The starting design was a 94-residue helical minibinder, modelled against a bacterial transcriptional regulator of the Rrf2 family.

Target sequence: MQITRAAEYAIRGVLYLSLQAEGSVCLLGEISERQQIPPSFLSKIFQNLARAGIVSSSRGTGGGFMLIKDPRDISLLDVVEAIEGPISLNMCLGNGQMCEQRPTCAVHSVWRDAQNHLLDLLKKKSFFDLAETSRRLCEEVAREPQPSD

Starting binder sequence: SMFDLGLDFEELFATEDAEDAARALARQFFERGVDREGVRRLFQEFQDMSWAEFERLHQFFVSQGFDEKGVDRFFYYLQDDDFLDMVLEELDRQ

Structure prediction before any mutation:
């Protein structure tokens, strides 16, 4: 399984909002430029995030977006599922999927257990935690000597 | 879909101003017999497009040599309800 480009962009967008002061409204063009996301992709992503109750948009000149949940209450799983729907590591774990070997498949339970561990990991990671990690990593890079380019 | 109508995308992707783009698109719709209901349906179909199809379509136009910023700008307009309203107003003027 690979996280899609849409999910990656959604994570960048929500992380960007999580790094701002509480209650900040950010313009779509600002997020697009700073996170290097094409405006049309960002627009479609934020419509999905709004439907999921993660962000809200404001009316007016240029429009803007803000988080409507505390970053502590937004998991990485919430954002991924808002874009991609429920995660499935293999077709045999999804609804209505068919596998001729299902009744005697020794591998099915392995996929189920791996998926459950993945979902648990993604659920435990909040955007508050991710924002703190991002700040720490950025501070570490800023203090390190850089090789000459 | 609107991408099957033989629209002049060279014109549409090159037009930076939203009002000019709406006018060009409305004219092209009118020339092809698309009425207000048709325009609304075509915009809704674009907005309901799956992520996979959206990305493939965006990348297809770029692969054909169109300027990526122009493609993206037009795709952004197609998601904007104010732009839809402009297209409908320009269609009425035809």
């Amino acid at each position: 399984m690979q996280i899609t480009r849409a999910a990656e962009y959604a994570i960048r967008g929500v992380l960007y909002l999580s790094l701002q002061a509480e209650g900040s409204v950010c313009l779509l063009g600002e997020i697009s430029e700073r996170q290097q996301i094409p405006p049309s992709f960002l627009s479609k992503i934020f419509q999905n995030l709004a439907r999921a109750g993660i962000v809200s948009s404001s009316r007016g000149t240029g429009g803007g977006f803000m988080l409507i949940k505390d970053p502590r209450d937004i998991s990485l799983l919430d954002v991924v599922e808002a874009i991609e729907g429920p995660i499935s590591l293999n077709m045999c774990l999804g609804n209505g999927q068919m596998c001729e070997q299902r009744p005697t498949c020794a591998v099915h339970s392995v996929w189920r257990d791996a998926q459950n561990h993945l979902l648990d990991l993604l659920k435990k990671k909040s955007f508050f935690d991710l924002a703190e990690t991002s700040r720490r990593l950025c501070e570490e890079v800023a203090r390190e000597p850089q090789p000459s380019d | 879909s609107m991408f099957d109508l033989g629209l002049d995308f060279e014109e549409l992707f090159a037009t930076e101003d939203a009002e000019d783009a709406a006018r060009a698109l409305a004219r092209q719709f009118f020339e092809r017999g698309v009425d207000r209901e048709g325009v609304r349906r075509l915009f809704q179909e674009f907005q309901d497009m799956s992520w996979a199809e959206f990305e493939r379509l965006h990348q297809f136009f770029v692969s054909q040599g169109f300027d990526e910023k122009g493609v993206d700008r037009f795709f952004y307009y197609l998601q904007d309800d104010d732009f839809l309203d402009m297209v409908l107003e320009e269609l009425d003027r035809q």

The binder sat with its fourth and fifth helices against the target stretch from P38 to I45. On helix 4, W51 lay against target A6, F41, K44 and I45, F54 and H58 also met F41, and E55 formed a salt bridge with target R5. On helix 5, D72 hydrogen-bonded to the side chain and backbone of target S40, Y76 rested on L28, S40 and S43, and Q79 hydrogen-bonded to S43 and the backbone of S40 and K44. All structures and outcomes here came from prediction, not measurement, and real binding may differ.

The mutant F54M+D72H+Q79F was predicted to weaken binding relative to the starting design, which remained the parent. M54 covered the same target residues as the phenylalanine. H72 kept a hydrogen bond to target S40 but lost the one to its backbone, and F79 could only lean on S43 and K44 where the glutamine amide had bonded. The lost hydrogen bonds were a plausible cause, though no swap was tested alone.

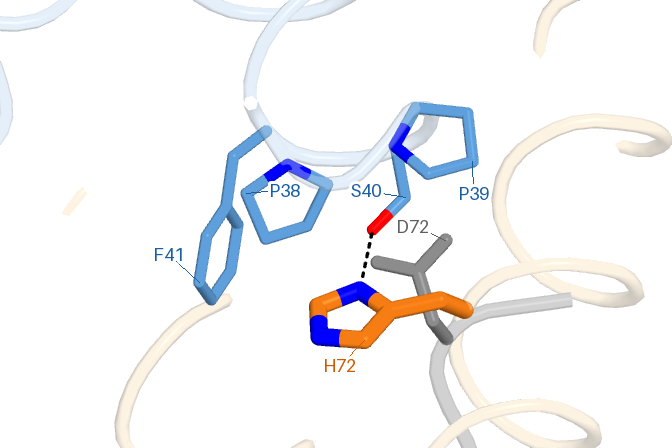
D72H near target P38, P39, S40 and F41, with the old side chain in gray, the new one in orange and target residues in blue. These views use one predicted model apiece and draw its polar contacts as dashes; a bond that most other predictions lack is treated as absent in the text.

With Q47D+W51F, predicted binding was improved, and this mutant became the parent. At binder position 47, in helix 3, a glancing touch on target K44 became a backbone hydrogen bond, and the new negative charge may have suited that lysine. F51 reached the same target residues as the tryptophan, suggesting that a smaller ring was enough for this largely hydrophobic patch. Either swap could have supplied the gain.

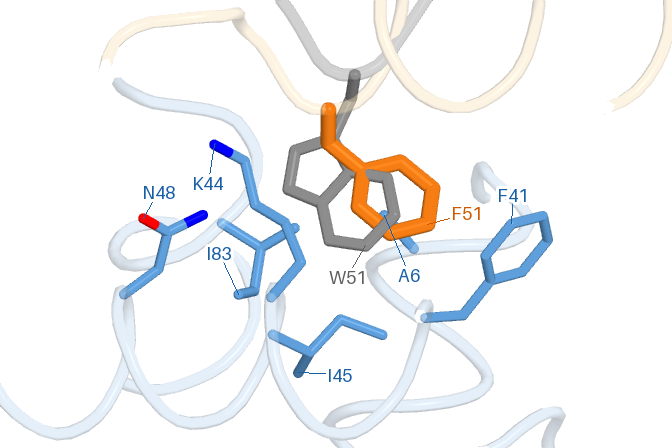
W51F among target A6, F41, K44 and I45.

Q59Y+D80S left predicted binding essentially unchanged and was not kept. Binder Q59, in helix 4, had only brushed target R5, whereas the tyrosine lay against F41. Loop position 80 had no lasting contact in either form. Extra packing around F41 apparently added little.

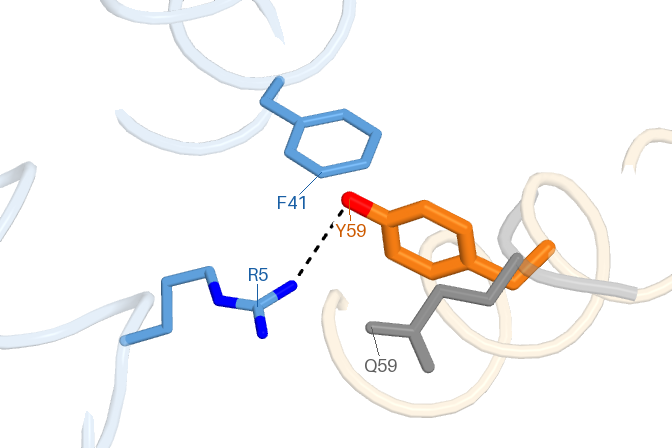
Q59Y beside target R5 and F41.

Computed binding went down sharply for F46W+E55G. W46, in helix 3, gained a backbone hydrogen bond to target K44, but G55 gave up the salt bridge to R5 and nearly all contact with F41. Glycine also tends to destabilize a helix, so position 55 was the likelier source of the loss.

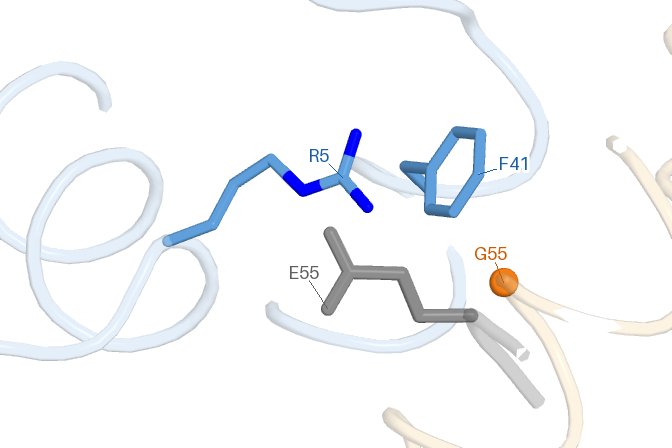
E55G with target R5 and F41.

E55L+Q59F+F75M was also computed to be strongly unfavorable. L55 still touched target F41, F59 settled against R5 and F41, and position 75 in helix 5 continued to graze S40. Leucine suits a helix but cannot pair with arginine, so this second loss pointed toward the charge of binder E55 as the missing feature.

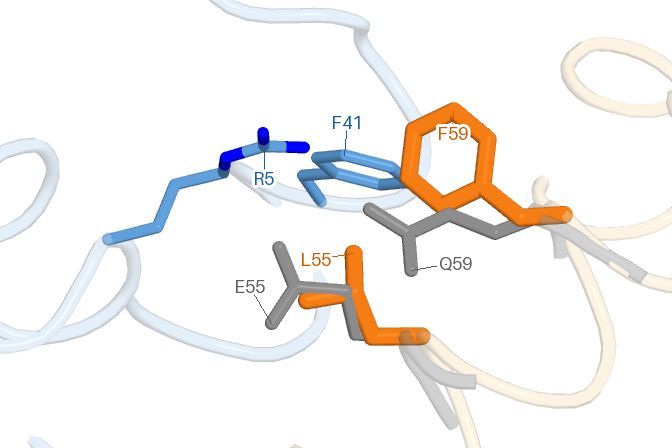
E55L and Q59F next to target R5 and F41.

For H58F+G70E+D82E, predicted binding stayed about level, and the parent was retained. F58 met target F41 as the histidine had, E70 made no stable contact, and E82 only skimmed target G60. Binder position 58 seemed to accept either ring.

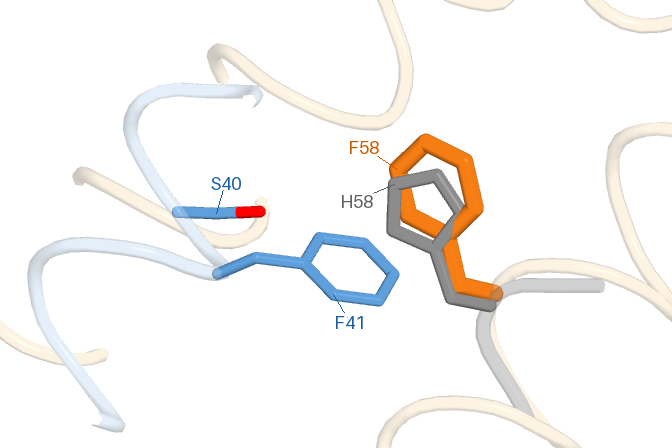
H58F near target S40 and F41.

D47H+F51M+Y76A was predicted to bind much worse. H47 kept the backbone bond to target K44, and M51 kept the neighbors of the phenylalanine. A76, however, no longer reached target L28 or S43, and binder D72 lost its hydrogen bonds and packing with S40. A new salt bridge from binder E68 to target R5 did not compensate. The tyrosine may have helped seat helix 5, although the other swaps could have contributed.

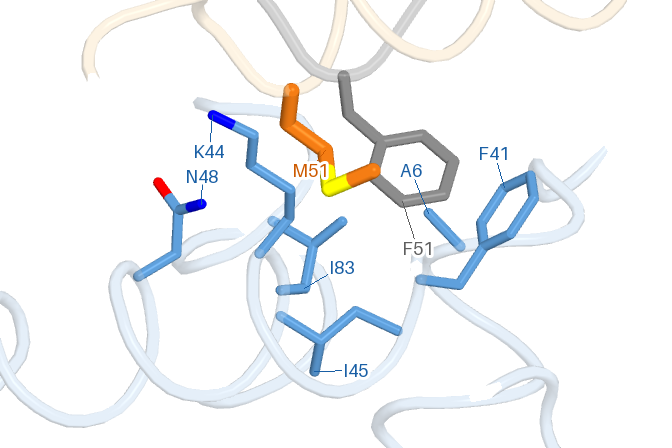
F51M among target A6, F41, K44 and I45.

F51M+D72F greatly reduced predicted binding. The model could not place this mutant with confidence, so there were no new contacts to interpret. Chemically, it exchanged the flat ring at binder position 51 for a flexible chain, and the carboxylate that had bonded to target S40 for a bulky group unable to do so.

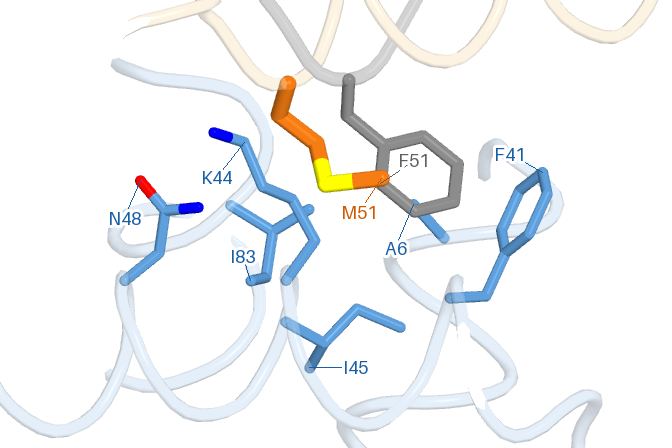
F51M with target A6, F41, K44 and I45.

The pair D47E+Q59F made no appreciable difference to computed binding and was set aside. E47 preserved both the negative charge and the backbone bond to target K44, while F59 found no consistent partner. Since Q59F was tolerated here, it was less likely to have caused the earlier drop seen alongside E55L.

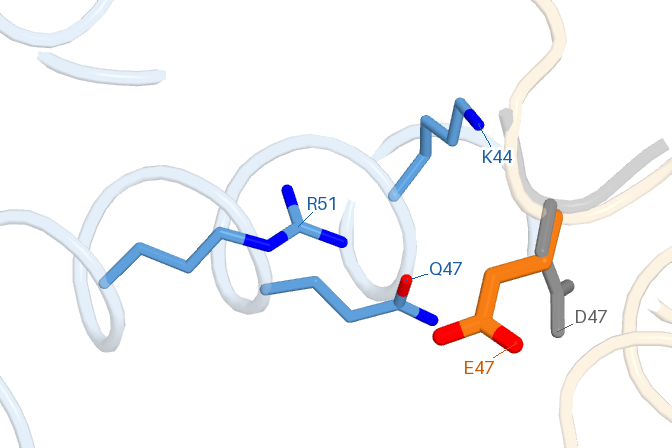
D47E near target K44, Q47 and R51.

F46Y+F51Y+Q79A was predicted to weaken binding severely. Y46 gained packing and a backbone bond with target K44, and Y51 kept the existing contacts, though it brought a hydroxyl into a mostly nonpolar patch. In the parent, binder Q79 bonded to the side chains of target S43 and Q47 and the backbone of S40 and K44. Alanine lost all of these, and binder D72 and Y76 each lost some packing, which suggested a loosened helix 5.

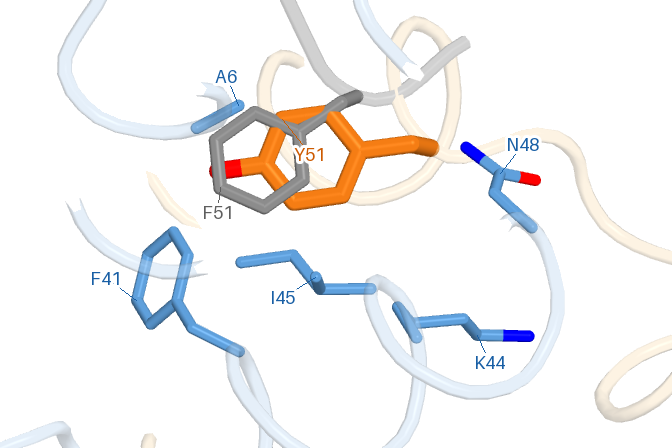
F51Y among target A6, F41, K44 and I45.

Computed binding fell steeply with F75L+Q79Y. Position 75 remained marginal to target S40. Y79 lay against target S43 and K44 without reproducing the glutamine's hydrogen bonds, and binder Y76 slipped off S43. Binder D47 picked up a hydrogen bond to target Q47, to no evident benefit. Bulk at position 79 appeared to be a poor substitute for an amide that can both donate and accept.

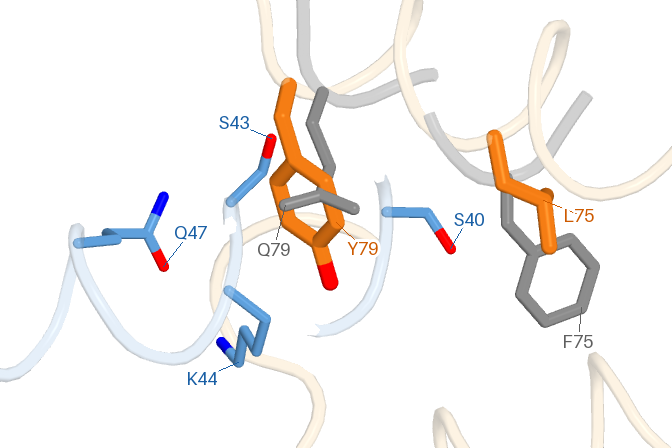
Q79Y and F75L with target S40, S43, K44 and Q47.

The mutant F54Y+Q79M was computed to be highly unfavorable. Its placement on the target was too uncertain for contacts to explain the result. Methionine approximates glutamine in length but lacks the amide, and Y54 added a hydroxyl to a ring that had rested on target S40 and F41. Either could have disturbed the fit.

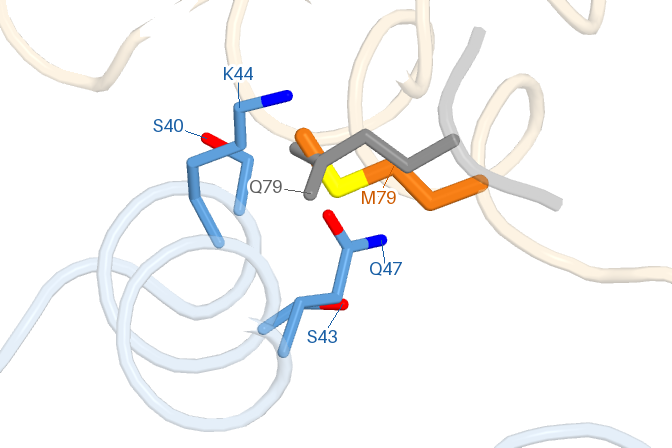
Q79M near target S40, S43, K44 and Q47.

F30H+F46I+S50P was predicted to strengthen binding, and all three swaps passed into the new parent. H30, in helix 2, stayed clear of the target, I46 gained a backbone hydrogen bond to target K44, and P50 lost a faint touch on that residue. Binder F51 now also reached target Y9. Proline may have stiffened the loop leading into helix 4, but the contacts did not establish a cause. The same K44 bond had appeared with W46 and Y46 in mutants that fared badly.

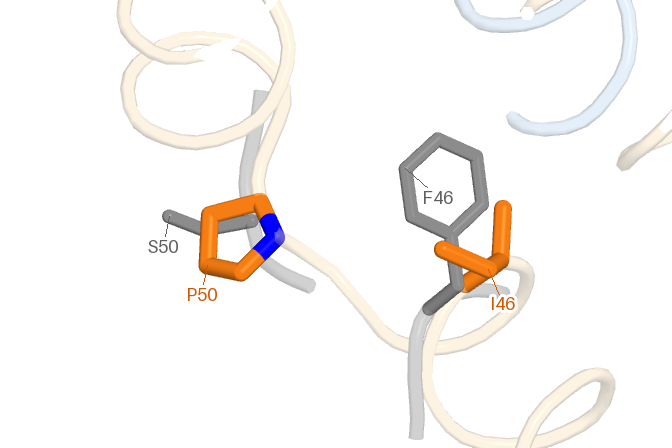
F46I and S50P, with no target residue near enough to be drawn.

Against this parent, predicted binding was greatly reduced by F54L+D72N. N72 kept the hydrogen bonds to target S40 but lacked the charge. L54 lost contact with S40, and binder Q79 lost its packing on S43 and K44, while Y76 gained contact with target P39. These modest shifts only partly explained so large a drop. A neutral amide may have accepted hydrogen bonds more weakly, or leucine may have filled the space less well than a ring.

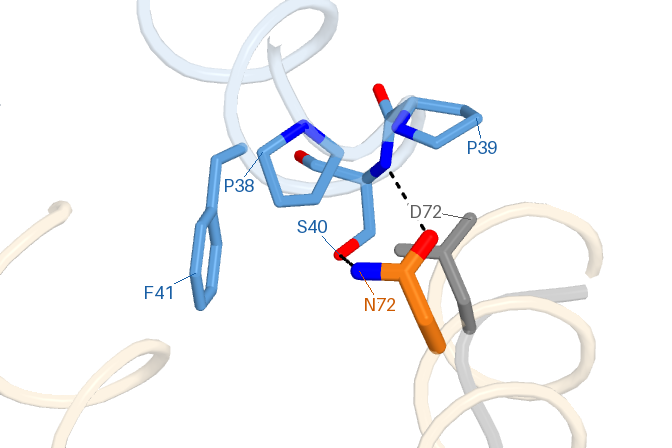
D72N beside target P38, P39, S40 and F41.

D72S+Q79Y+D81N was predicted to bind far worse, and no reliable arrangement of the complex emerged. The swaps replaced both side chains through which helix 5 had hydrogen-bonded to the target. They also neutralized binder D81, in helix 6, which formed a salt bridge with target R59 in the parent. Their separate costs could not be judged.

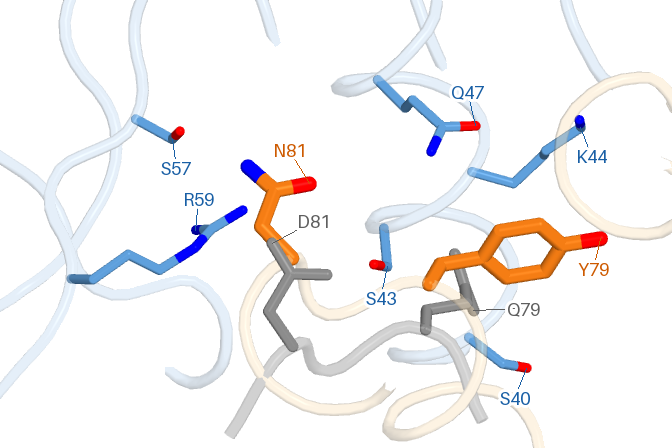
Q79Y and D81N with target S40, S43, K44, Q47 and R59.

With E55I+Y76Q, computed binding dropped heavily. I55 kept contact with target F41 but, like glycine and leucine before it, forfeited the R5 salt bridge. Q76 touched target P39 and S40 and left L28 and S43, while binder F51 lost Y9. The result fitted a need for both the acid at 55 and the broad ring at 76, without separating them.

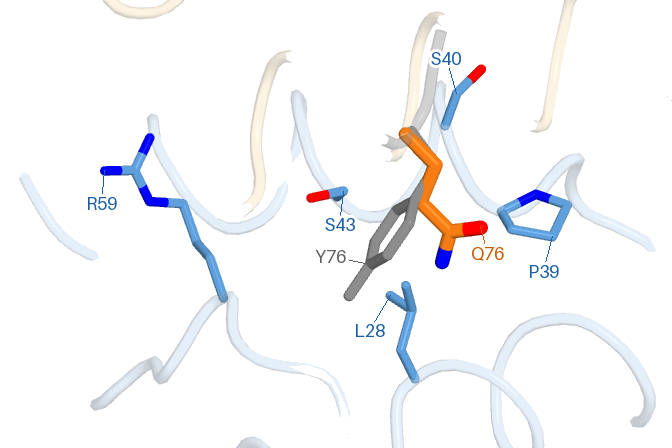
Y76Q near target L28, P39, S40 and S43.

F54V+D80V was computed to be very unfavorable, and the model found no dependable docking. Binder F54 had lain across target S40, F41 and K44, a span that the short, branched valine was unlikely to cover. D80 had no regular target contact and had tolerated serine, which made position 54 the stronger suspect, although valine might also have strained the loop at 80.

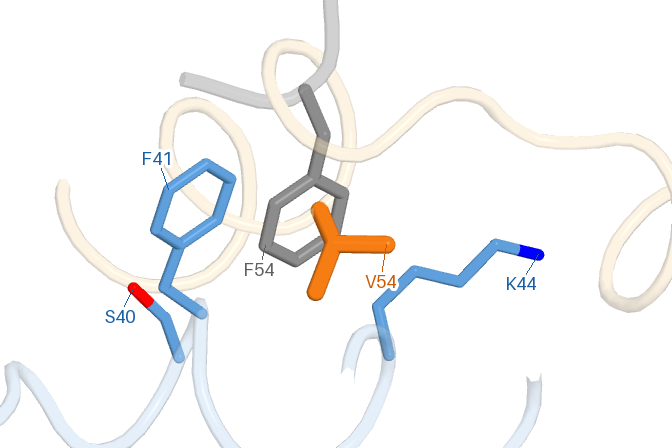
F54V with target S40, F41 and K44.

The best design overall was the last parent, F30H+F46I+Q47D+S50P+W51F relative to the start. It had a confidently modelled interface and was predicted to bind better than the starting design.

Final binder sequence: SMFDLGLDFEELFATEDAEDAARALARQFHERGVDREGVRRLFQEIDDMPFAEFERLHQFFVSQGFDEKGVDRFFYYLQDDDFLDMVLEELDRQ

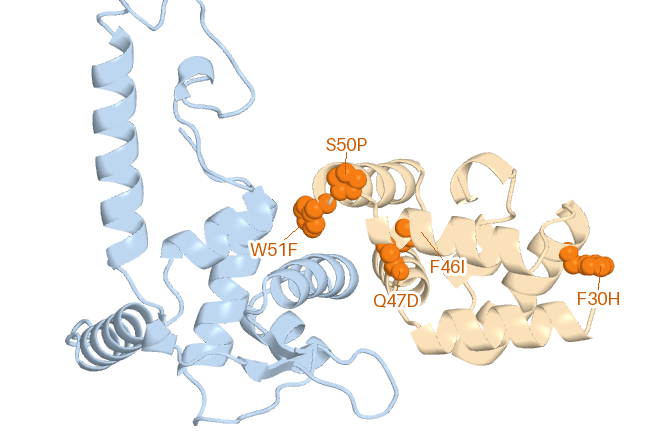
The final complex, with the target in pale blue, the binder in pale orange and side chains that differ from the start as orange spheres.

The predictions favored a binder that combined aromatic packing around target F41 with precise polar contacts nearby, although every mutant carried several swaps and each positional preference was therefore an inference. The packing came from phenylalanine at binder position 51, against target A6, Y9, F41, K44 and I45, phenylalanine at 54, across S40, F41 and K44, and tyrosine at 76, against L28, S40 and S43. The favored polar groups were E55 for target R5, D72 for S40, and Q79 for S43, Q47 and the nearby backbone. Binder I46, D47 and M49 added backbone hydrogen bonds to target K44, with D47 also reaching R51, and D81 paired with target R59.

The predictions left room for either acid at binder position 47, histidine or phenylalanine at 58, and aromatic rings at 59, with no clear gain from those exchanges. They argued against removing the charge at 55 or 72, giving up the amide at 79, or replacing the rings at 51, 54 and 76 with nonaromatic side chains. Tyrosine at 51 or 54 also appeared only in mutants with much poorer predicted binding.